# Notebook: minibinder designs against a bacterial CpXC domain

The target is a CpXC domain-containing protein from Atribacterota.

Target sequence: MSVCEHIEFQCPSCNSSQTVEIWRSINTQENPELKKELFEGRVNVFHCLECDFEGSLPVDLLYHDVGNQFCVQFFPFEWVLDDKFIQRFRFQDGNVVFDLQKDILNLPAYLQNFQITFNMNEMIRYIIFLEKVLQAGKNR

Starting design: MSALLFALFFLILDAEKEGYEVKTEGLEQFLIQEYRSYKAENDEDDEGIDIEEIFEKLRKKSGKKYNAKEIIKFLKENGVDEDFLGPLVNVEAL

A model of the two together, with the target as the first chain:
């Protein structure tokens, strides 16, 4: 399901506080329009109402393509420097996995093996790559 | 609640909506640990909310397996902090 919330954000340029809508999860079956918004660079981008400042919001985002059965997760890169965040992952057989998945049974495999990215453009590029691979498979 | 747990819940809720029977028995213990860490970081007050009792009530009421949506709804109904639930507080999938 697509999930949004409202947060208070202080503009880094003019210090005005504004309520902004952020997306935490995009489900392309429920909200196909959000894919276009993401690819056009409008998802989780702050536009200050008081000045001309524009910038990406430092929030995590899950992207779930239900129809093509893949997931991509974005985390802000600065979280890599947080030992509490890093401690939630393990290196296993050349893969990075996180501990919580071991306690969940019958989750579909494609939902367990989502790709993690640390940049929104990286997220978009990876989605495009997956779609190209899937399309090539259909043509064979 | 950690960002990874939110991501996992979003995935589980999507699987449930697609009709998968995701077994969430391990989430209970992990949520108990996450909630205790949350309380320790924000407040030492052991006031009123025993998350283990909440899960005992849910097991007694259900008499069967309960899913992630039911867990979230039941935690919210039993007064678990909205700050702990974060974006999950707004999950009202019908």
């Amino acid at each position: 399901m697509s999930v949004c919330e409202h947060i208070e954000f202080q503009c880094p340029s003019c210090n005005s506080s504004q309520t902004v809508e952020i997306w935490r999860s995009i489900n392309t079956q429920e909200n196909p329009e959000l894919k276009k918004e993401l690819f056009e660079g409008r998802v989780n981008v702050f536009h200050c109402l008081e000045c001309d400042f524009e910038g990406s919001l430092p929030v995590d985002l899950l992207y779930h393509d239900v129809g093509n059965q893949f997931c991509v997760q974005f985390f802000p890169f600065e979280w890599v420097l947080d030992d509490k965040f890093i401690q939630r992952f393990r290196f296993q057989d050349g893969n990075v996995v996180f501990d919580l998945q071991k306690d969940i049974l019958n989750l579909p495999a494609y939902l367990q093996n989502f790709q993690i990215t640390f940049n929104m453009n990286e997220m978009i590029r990876y989605i495009i790559f997956l779609e190209k691979v899937l399309q090539a498979g259909k043509n064979r | 609640m950690s960002a990874l747990l939110f991501a996992l819940f979003f995935l589980i809720l999507d699987a449930e909506k697609e009709g998968y029977e995701v077994k969430t028995e391990g989430l209970e213990q992990f949520l108990i640990q996450e909630y205790r860490s949350y309380k320790a970081e924000n407040d030492e007050d052991d006031e009123g909310i025993d998350i283990e009792e909440i899960f005992e009530k849910l097991r007694k009421k259900s008499g069967k397996k309960y899913n992630a949506k039911e867990i979230i709804k039941f935690l919210k109904e039993n007064g678990v902090d909205e700050d702990f639930l974060g974006p999950l507080v707004n999950v009202e999938a019908l």

Every structure and every binding outcome below is computed by structure prediction; none has been measured.

## 1. F10Y/K23V/G26Y

Three swaps go into the starting design, which serves as the first baseline. Phe10, on helix 1, packs against the target's Val3, Arg24, Ser25 and Leu62. Lys23, in the loop after it, pairs backbone to backbone with target Leu105. Gly26, on helix 2, only grazes target Asp103.

F10Y/K23V/G26Y is predicted to leave the binder a weaker binder, so the baseline stays. Tyr10 keeps all four of the old neighbors, but Val23 loses the Leu105 pairing and Tyr26 finds no lasting contact. The lost loop contact may explain part of the drop.

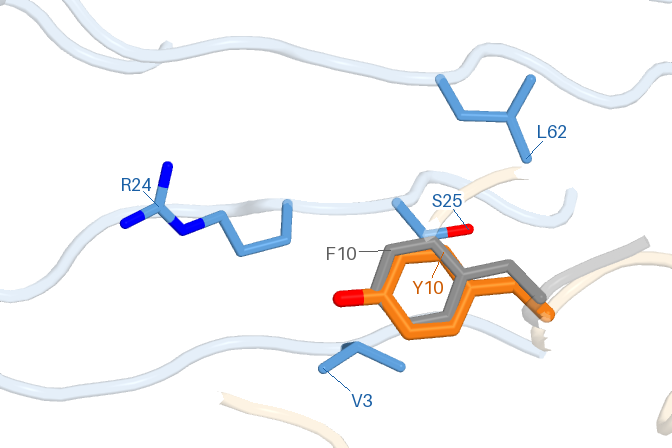
F10Y beside target Val3, Arg24, Ser25 and Leu62, with the old side chain gray, the new one orange and the target's residues blue. Dashes in these pictures mark polar contacts in a single prediction; the description keeps to bonds found in a majority of the models.

## 2. L5T/A7P/I12D

All three swaps fall on helix 1. Leu5 lightly touches target Leu100, Ala7 sits near target Leu62 and Gln73, and Ile12 packs on target Ile104.

L5T/A7P/I12D is computed to be strongly unfavorable for binding. The baseline is unchanged. The model finds no reliable placement for this variant, so there are no new contacts to read. A helix-breaking proline and a charge put where Ile12 met a greasy residue are both plausible causes.

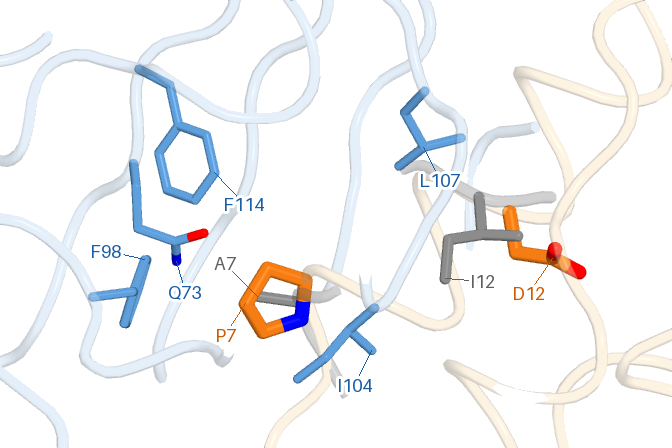
A7P and I12D, with target Gln73, Phe98, Ile104, Leu107 and Phe114.

## 3. F10W/L11Y/D14E

Helix 1 again. Phe10 has the neighbors described above, while Leu11 packs on target Leu62, Leu111 and Phe114. Asp14 hydrogen-bonds through its side chain to the backbone of target Met1, and also bonds with target Asn27 and His64.

The F10W/L11Y/D14E variant is set against the baseline, and its predicted binding is found to be far inferior. The starting design stays in place. No trustworthy pose emerges. All three new side chains are larger, so crowding is a likely reason, though the swaps cannot be separated.

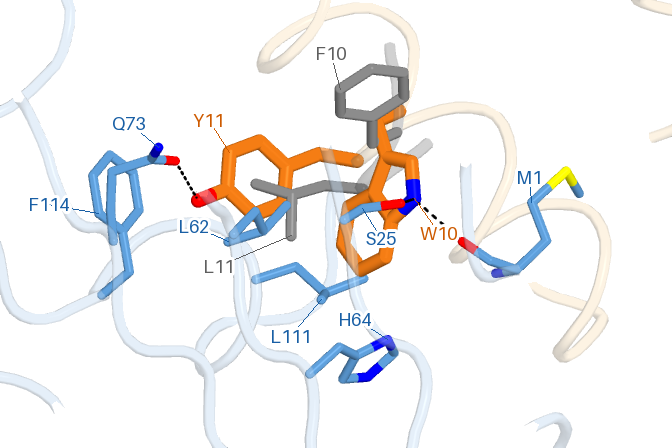
F10W and L11Y, with target Met1, Ser25, Leu62, His64, Gln73, Leu111 and Phe114.

## 4. M1Q/A3G/F30L

Met1, at the binder's start, has no lasting contact. Ala3, on helix 1, packs on target Trp79, and Phe30, on helix 2, packs on target Leu100.

With the starting design as the baseline, M1Q/A3G/F30L raises predicted affinity for the target, and all three swaps are carried forward. Gln1 now packs on Trp79, while Gly3 only brushes it. Leu30 still meets Leu100, which Leu4 now reaches too. Perhaps the smaller residues at 3 and 30 let their neighbors settle closer.

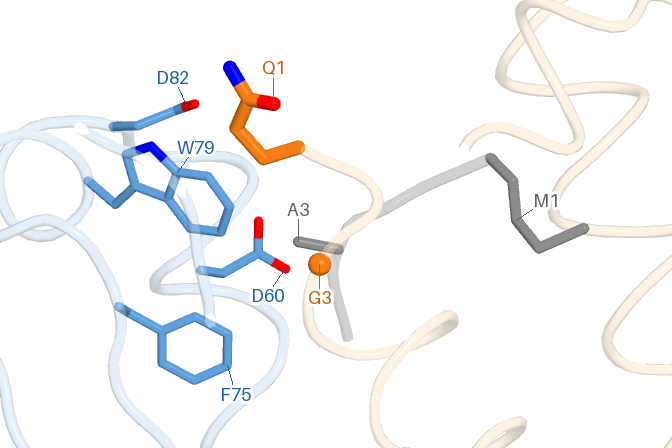
M1Q and A3G, with target Asp60, Phe75, Trp79 and Asp82.

## 5. L8R/E18L/E41D

Leu8, on helix 1, packs on target Leu100 and Leu105. Glu18, near the end of that helix, hydrogen-bonds to target Gln29. Glu41, on helix 2, forms a salt bridge with target Lys84.

One would expect the L8R/E18L/E41D variant, compared with the baseline, to bind the target more tightly, and it becomes the new baseline. Arg8 packs on target Phe98 and Leu100, Leu18 on target Val66, and Asp41 stays on Lys84, now with a backbone hydrogen bond. Leu18 meeting a greasy valine is a sensible gain, but the trial does not isolate it.

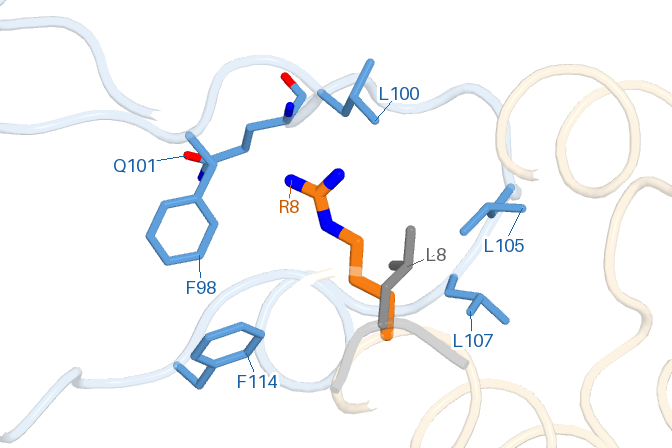
L8R, with target Phe98, Leu100, Gln101, Leu105, Leu107 and Phe114.

## 6. D14E/K23P/L30V

Asp14 keeps its bonds to target Met1, Asn27 and His64, though target Glu30, of like charge, is close by. Lys23 packs on target Ile104, Leu105 and Asn106 and still pairs with the Leu105 backbone. Leu30 now only skims target Leu100.

D14E/K23P/L30V is predicted to leave the binder a far weaker binder, and the baseline holds. The model cannot place the variant with confidence. Proline's restricted backbone may be incompatible with the pairing at position 23, but any of the three swaps could be to blame.

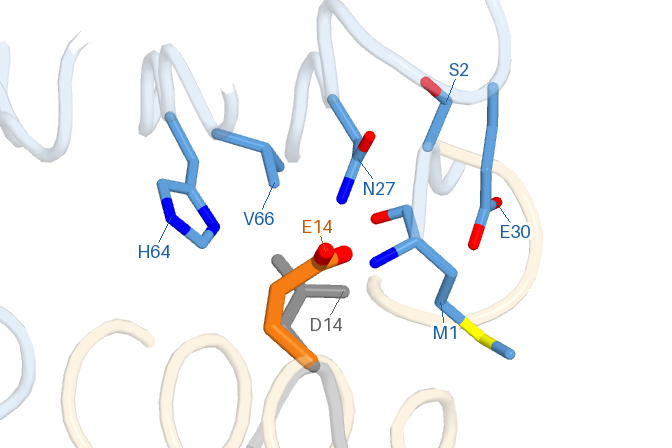
D14E laid onto the earlier design's pose, with target Met1, Ser2, Asn27, Glu30, His64 and Val66.

## 7. S37I/V91I

Ser37, on helix 2, hydrogen-bonds to target Arg88. Val91, in the loop near the binder's end, has no steady partner on the target.

S37I/V91I is computed to be favorable for binding, and both swaps join the baseline. Ile37 trades the hydrogen bond for packing along Arg88, while Ile91 still touches nothing steadily. Elsewhere, the side chain of Arg8 gains a hydrogen bond to the backbone of target Phe98, though it also sits near the like-charged Arg88. The larger greasy surface at 37 probably covers Arg88 better.

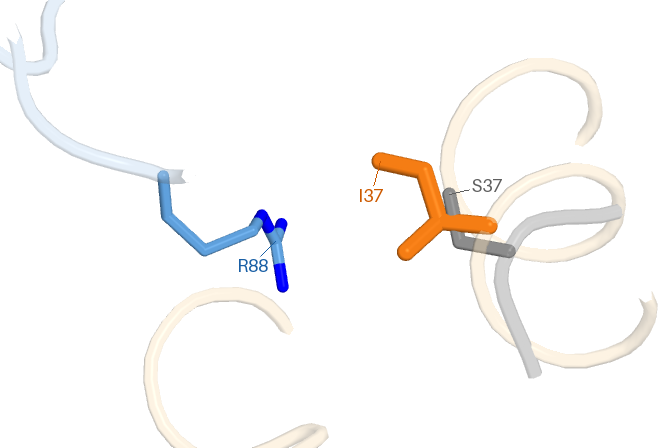
S37I beside target Arg88.

## 8. G63K/V89A/A93N

Gly63, Val89 and Ala93 all sit in loops, and none has a steady contact with the target.

The G63K/V89A/A93N variant is set against the baseline, and its predicted binding is found to be indistinguishable. The baseline is kept. The new residues touch nothing either, which fits the result. Arg8 loses its bond to Phe98 and its closeness to Arg88, apparently at no cost.

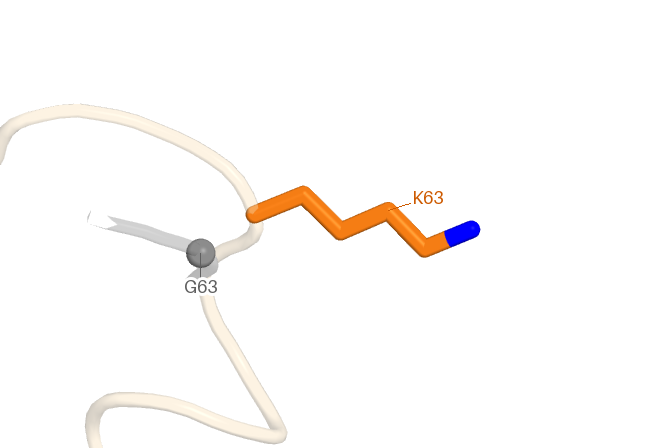
G63K, with no target residue close enough to be drawn.

## 9. E34N/N90Y

Glu34, on helix 2, forms a salt bridge with target Arg88. Asn90, in the late loop, has no steady contact.

With the design 7 variant still the baseline, E34N/N90Y lowers predicted affinity for the target and is not kept. Asn34 holds Arg88 by a hydrogen bond only. Tyr90 packs on target Glu5, and Arg8 finds a salt bridge with target Asp99 but leaves Leu100. Losing the negative charge opposite Arg88 is the likeliest reason.

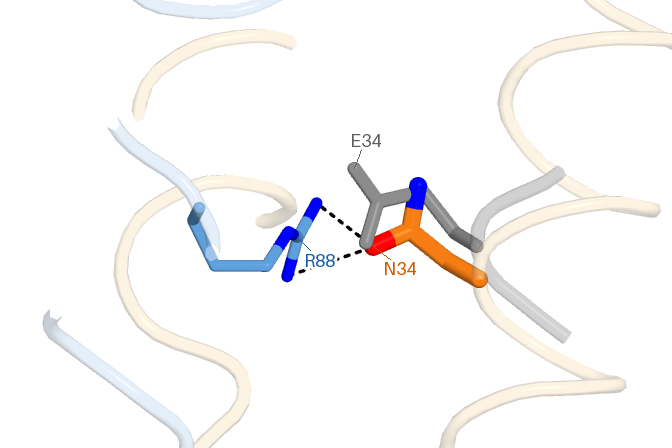
E34N beside target Arg88.

## 10. I12M/Y20K/E34G

Ile12, on helix 1, packs on target Leu105. Tyr20, in the loop that follows, lies against target Leu107, Pro108 and Leu111. Glu34 has its salt bridge with target Arg88.

One would expect the I12M/Y20K/E34G variant, compared with the baseline, to bind the target much more weakly. The baseline does not move. No dependable pose comes back. Lys20 would bring a charge to a greasy patch and Gly34 would remove one that Arg88 uses; the trial cannot say which matters more.

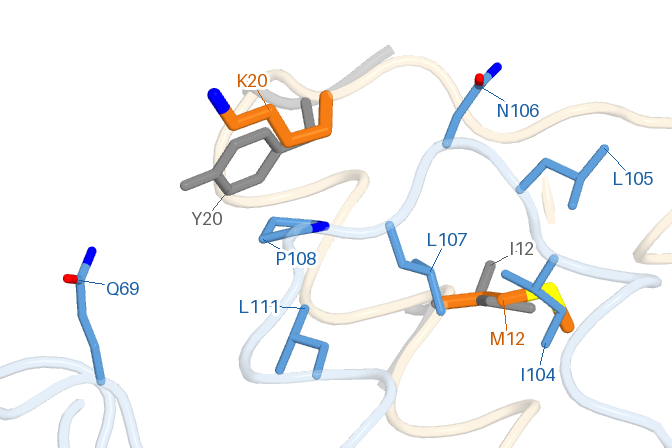
I12M and Y20K, with target Gln69, Ile104, Leu105, Asn106, Leu107, Pro108 and Leu111.

## 11. E82K/L94Q

Glu82, in a loop, has no steady contact. Leu94, the binder's last residue, packs on target Met1 and Val3.

E82K/L94Q is predicted to leave the binder an equally good binder, and the baseline is retained. Lys82 touches nothing. Gln94 keeps Met1 and Val3, and its side chain adds a hydrogen bond to the backbone of target Cys4. That new bond may simply offset the loss of a greasy side chain.

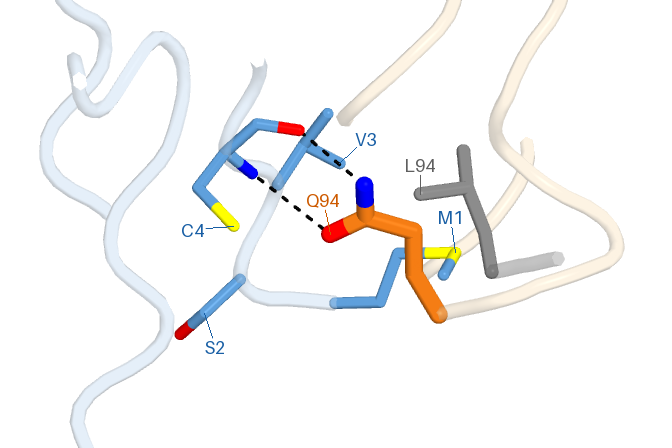
L94Q, with target Met1, Ser2, Val3 and Cys4.

## 12. G3E/L30R/I37T

Gly3 brushes target Asp60, Phe75 and Trp79. Leu30 grazes target Leu100 and Ile104, and Ile37 packs on target Arg88.

G3E/L30R/I37T is computed to be strongly unfavorable for binding, so the baseline stands. Arg30 does gain a salt bridge with target Asp103, but Glu3 and Thr37 keep no steady contact, and Leu4 lets go of target Phe98 and Phe114. The new charge pair probably cannot repay the lost packing.

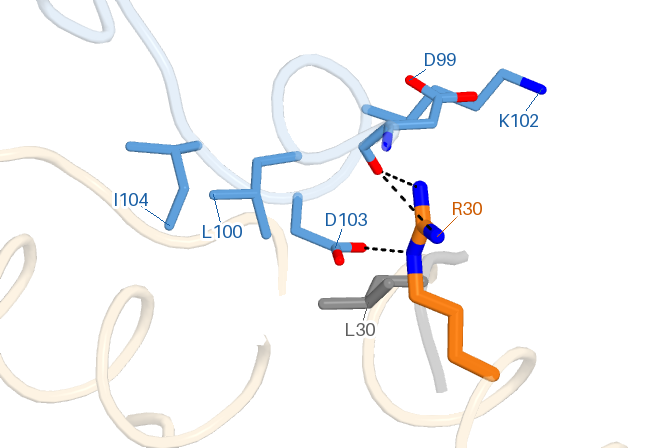
L30R, with target Asp99, Leu100, Lys102, Asp103 and Ile104.

## 13. A40E/N67T/L94Q

Ala40, on helix 2, and Asn67, in a loop, have no steady contacts. Leu94 packs on target Met1 and Val3, and its swap to glutamine returns in new company.

The A40E/N67T/L94Q variant is set against the baseline, and its predicted binding is found to be indistinguishable. Nothing is carried forward. Glu40 and Thr67 touch nothing, while Gln94 keeps Val3, drops Met1 and again bonds to the Cys4 backbone. The end of the chain seems to tolerate either side chain.

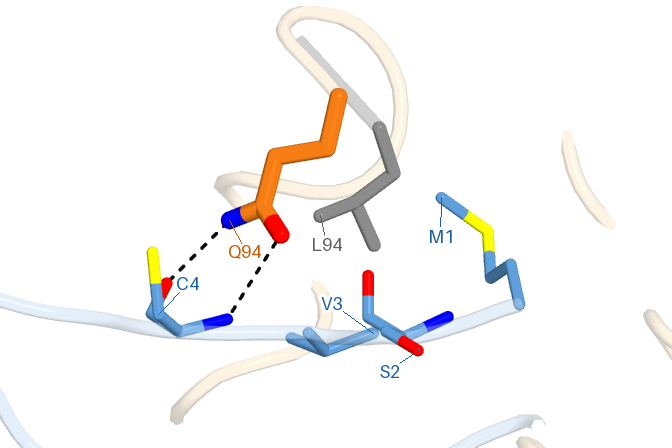
L94Q, in this second combination, with target Met1, Ser2, Val3 and Cys4.

## 14. Q1M/L4A/E34D

Gln1 packs on target Trp79, and its backbone hydrogen-bonds to target Arg88. Leu4, on helix 1, packs on target Phe75, Arg88, Phe98 and Phe114. Glu34 is the salt-bridge partner of Arg88.

Against the baseline, Q1M/L4A/E34D lowers predicted affinity for the target, and it is set aside. Met1 loses both contacts, and Ala4 reaches only Arg88 and Phe98. Asp34 keeps the salt bridge. The shrunken side chain at 4 likely contributes, since it fills less of the aromatic pocket.

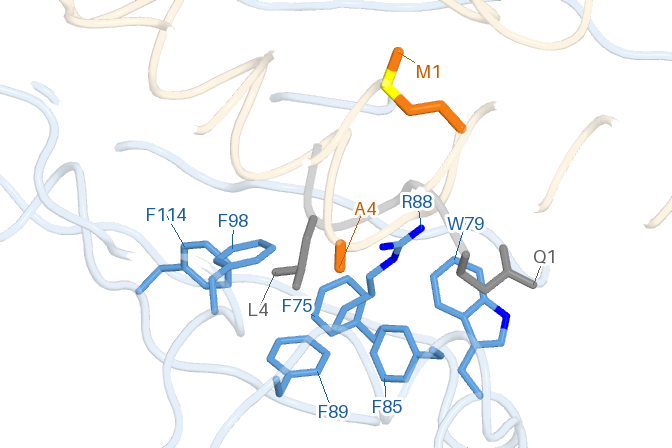
Q1M and L4A, with target Phe75, Trp79, Phe85, Arg88, Phe89, Phe98 and Phe114.

## 15. Q1Y/D14M/L27V

Gln1 and Asp14 hold the contacts already described, on target Trp79 and Arg88 and on target Met1, Asn27 and His64. Leu27, on helix 2, barely meets target Leu105.

One would expect the Q1Y/D14M/L27V variant, compared with the baseline, to bind the target far more weakly. The baseline remains. The model offers no firm placement. Methionine cannot replace aspartate's hydrogen bonds, which is a probable factor, though not an isolated one.

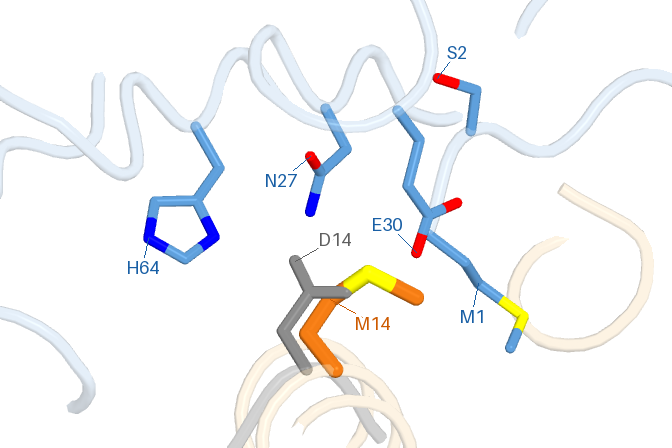
D14M laid onto the earlier design's pose, with target Met1, Ser2, Asn27, Glu30 and His64.

## 16. F10V/D14H/K69M

Phe10 packs on target Val3, Arg24, Ser25 and Leu62. Asp14 makes its hydrogen bonds to target Met1, Asn27 and His64. Lys69, on helix 4, just reaches target Met1.

F10V/D14H/K69M is predicted to leave the binder a much weaker binder, and the baseline is not replaced. Val10 touches only Leu62. His14 keeps the bond to Asn27 but loses those to Met1 and His64, and Met69 has no steady contact. The smaller side chain at 10 and the missing bonds at 14 both fit the drop.

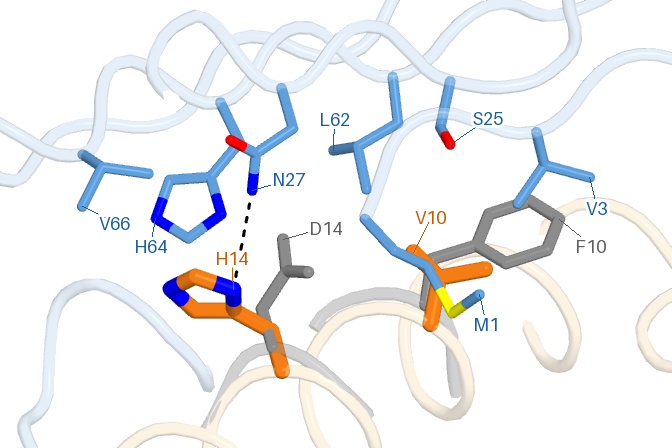
F10V and D14H, with target Met1, Val3, Ser25, Asn27, Leu62, His64 and Val66.

## Best design

The overall best is the design 7 variant, which carries M1Q/A3G/L8R/E18L/F30L/S37I/E41D/V91I. It is predicted to bind far more strongly than the starting design.

Final design: QSGLLFARFFLILDAEKLGYEVKTEGLEQLLIQEYRIYKADNDEDDEGIDIEEIFEKLRKKSGKKYNAKEIIKFLKENGVDEDFLGPLVNIEAL

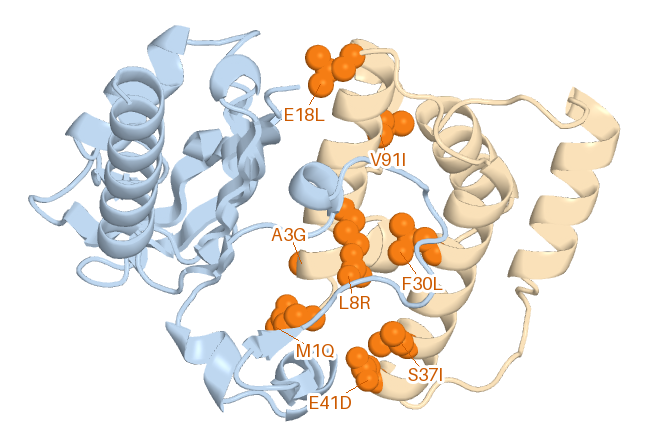
The whole final complex, target pale blue and binder pale orange, with the side chains that differ from the start as orange spheres.

## What this target wants from a binder

The predictions favor a greasy helix 1. Leu4 fills a pocket lined by target Phe75, Phe98 and Phe114, Phe10 covers Val3 and Leu62, and Leu11 and Ile12 extend the packing. At position 10, tyrosine, tryptophan and valine all appear in weaker designs, so phenylalanine looks best, though it was never tested alone.

Within that surface, position 14 wants aspartate, with its hydrogen bonds to Met1, Asn27 and His64. Glutamate, methionine and histidine there all come with large predicted losses, always alongside other swaps.

Target Arg88 favors an acid at position 34 and a greasy neighbor at 37. Asparagine at 34 weakens the design, while aspartate keeps the salt bridge in a design that is weaker for reasons left unresolved. Position 18 appears to suit leucine, against Val66, and Tyr20 fits the Leu107, Pro108 and Leu111 patch.

The things to avoid are proline in helix 1 or at position 23, charges facing greasy patches, and trading packing for a lone salt bridge, as at position 30. Loop positions that never touch the target, such as 63, 67 and 82, can change with little predicted effect.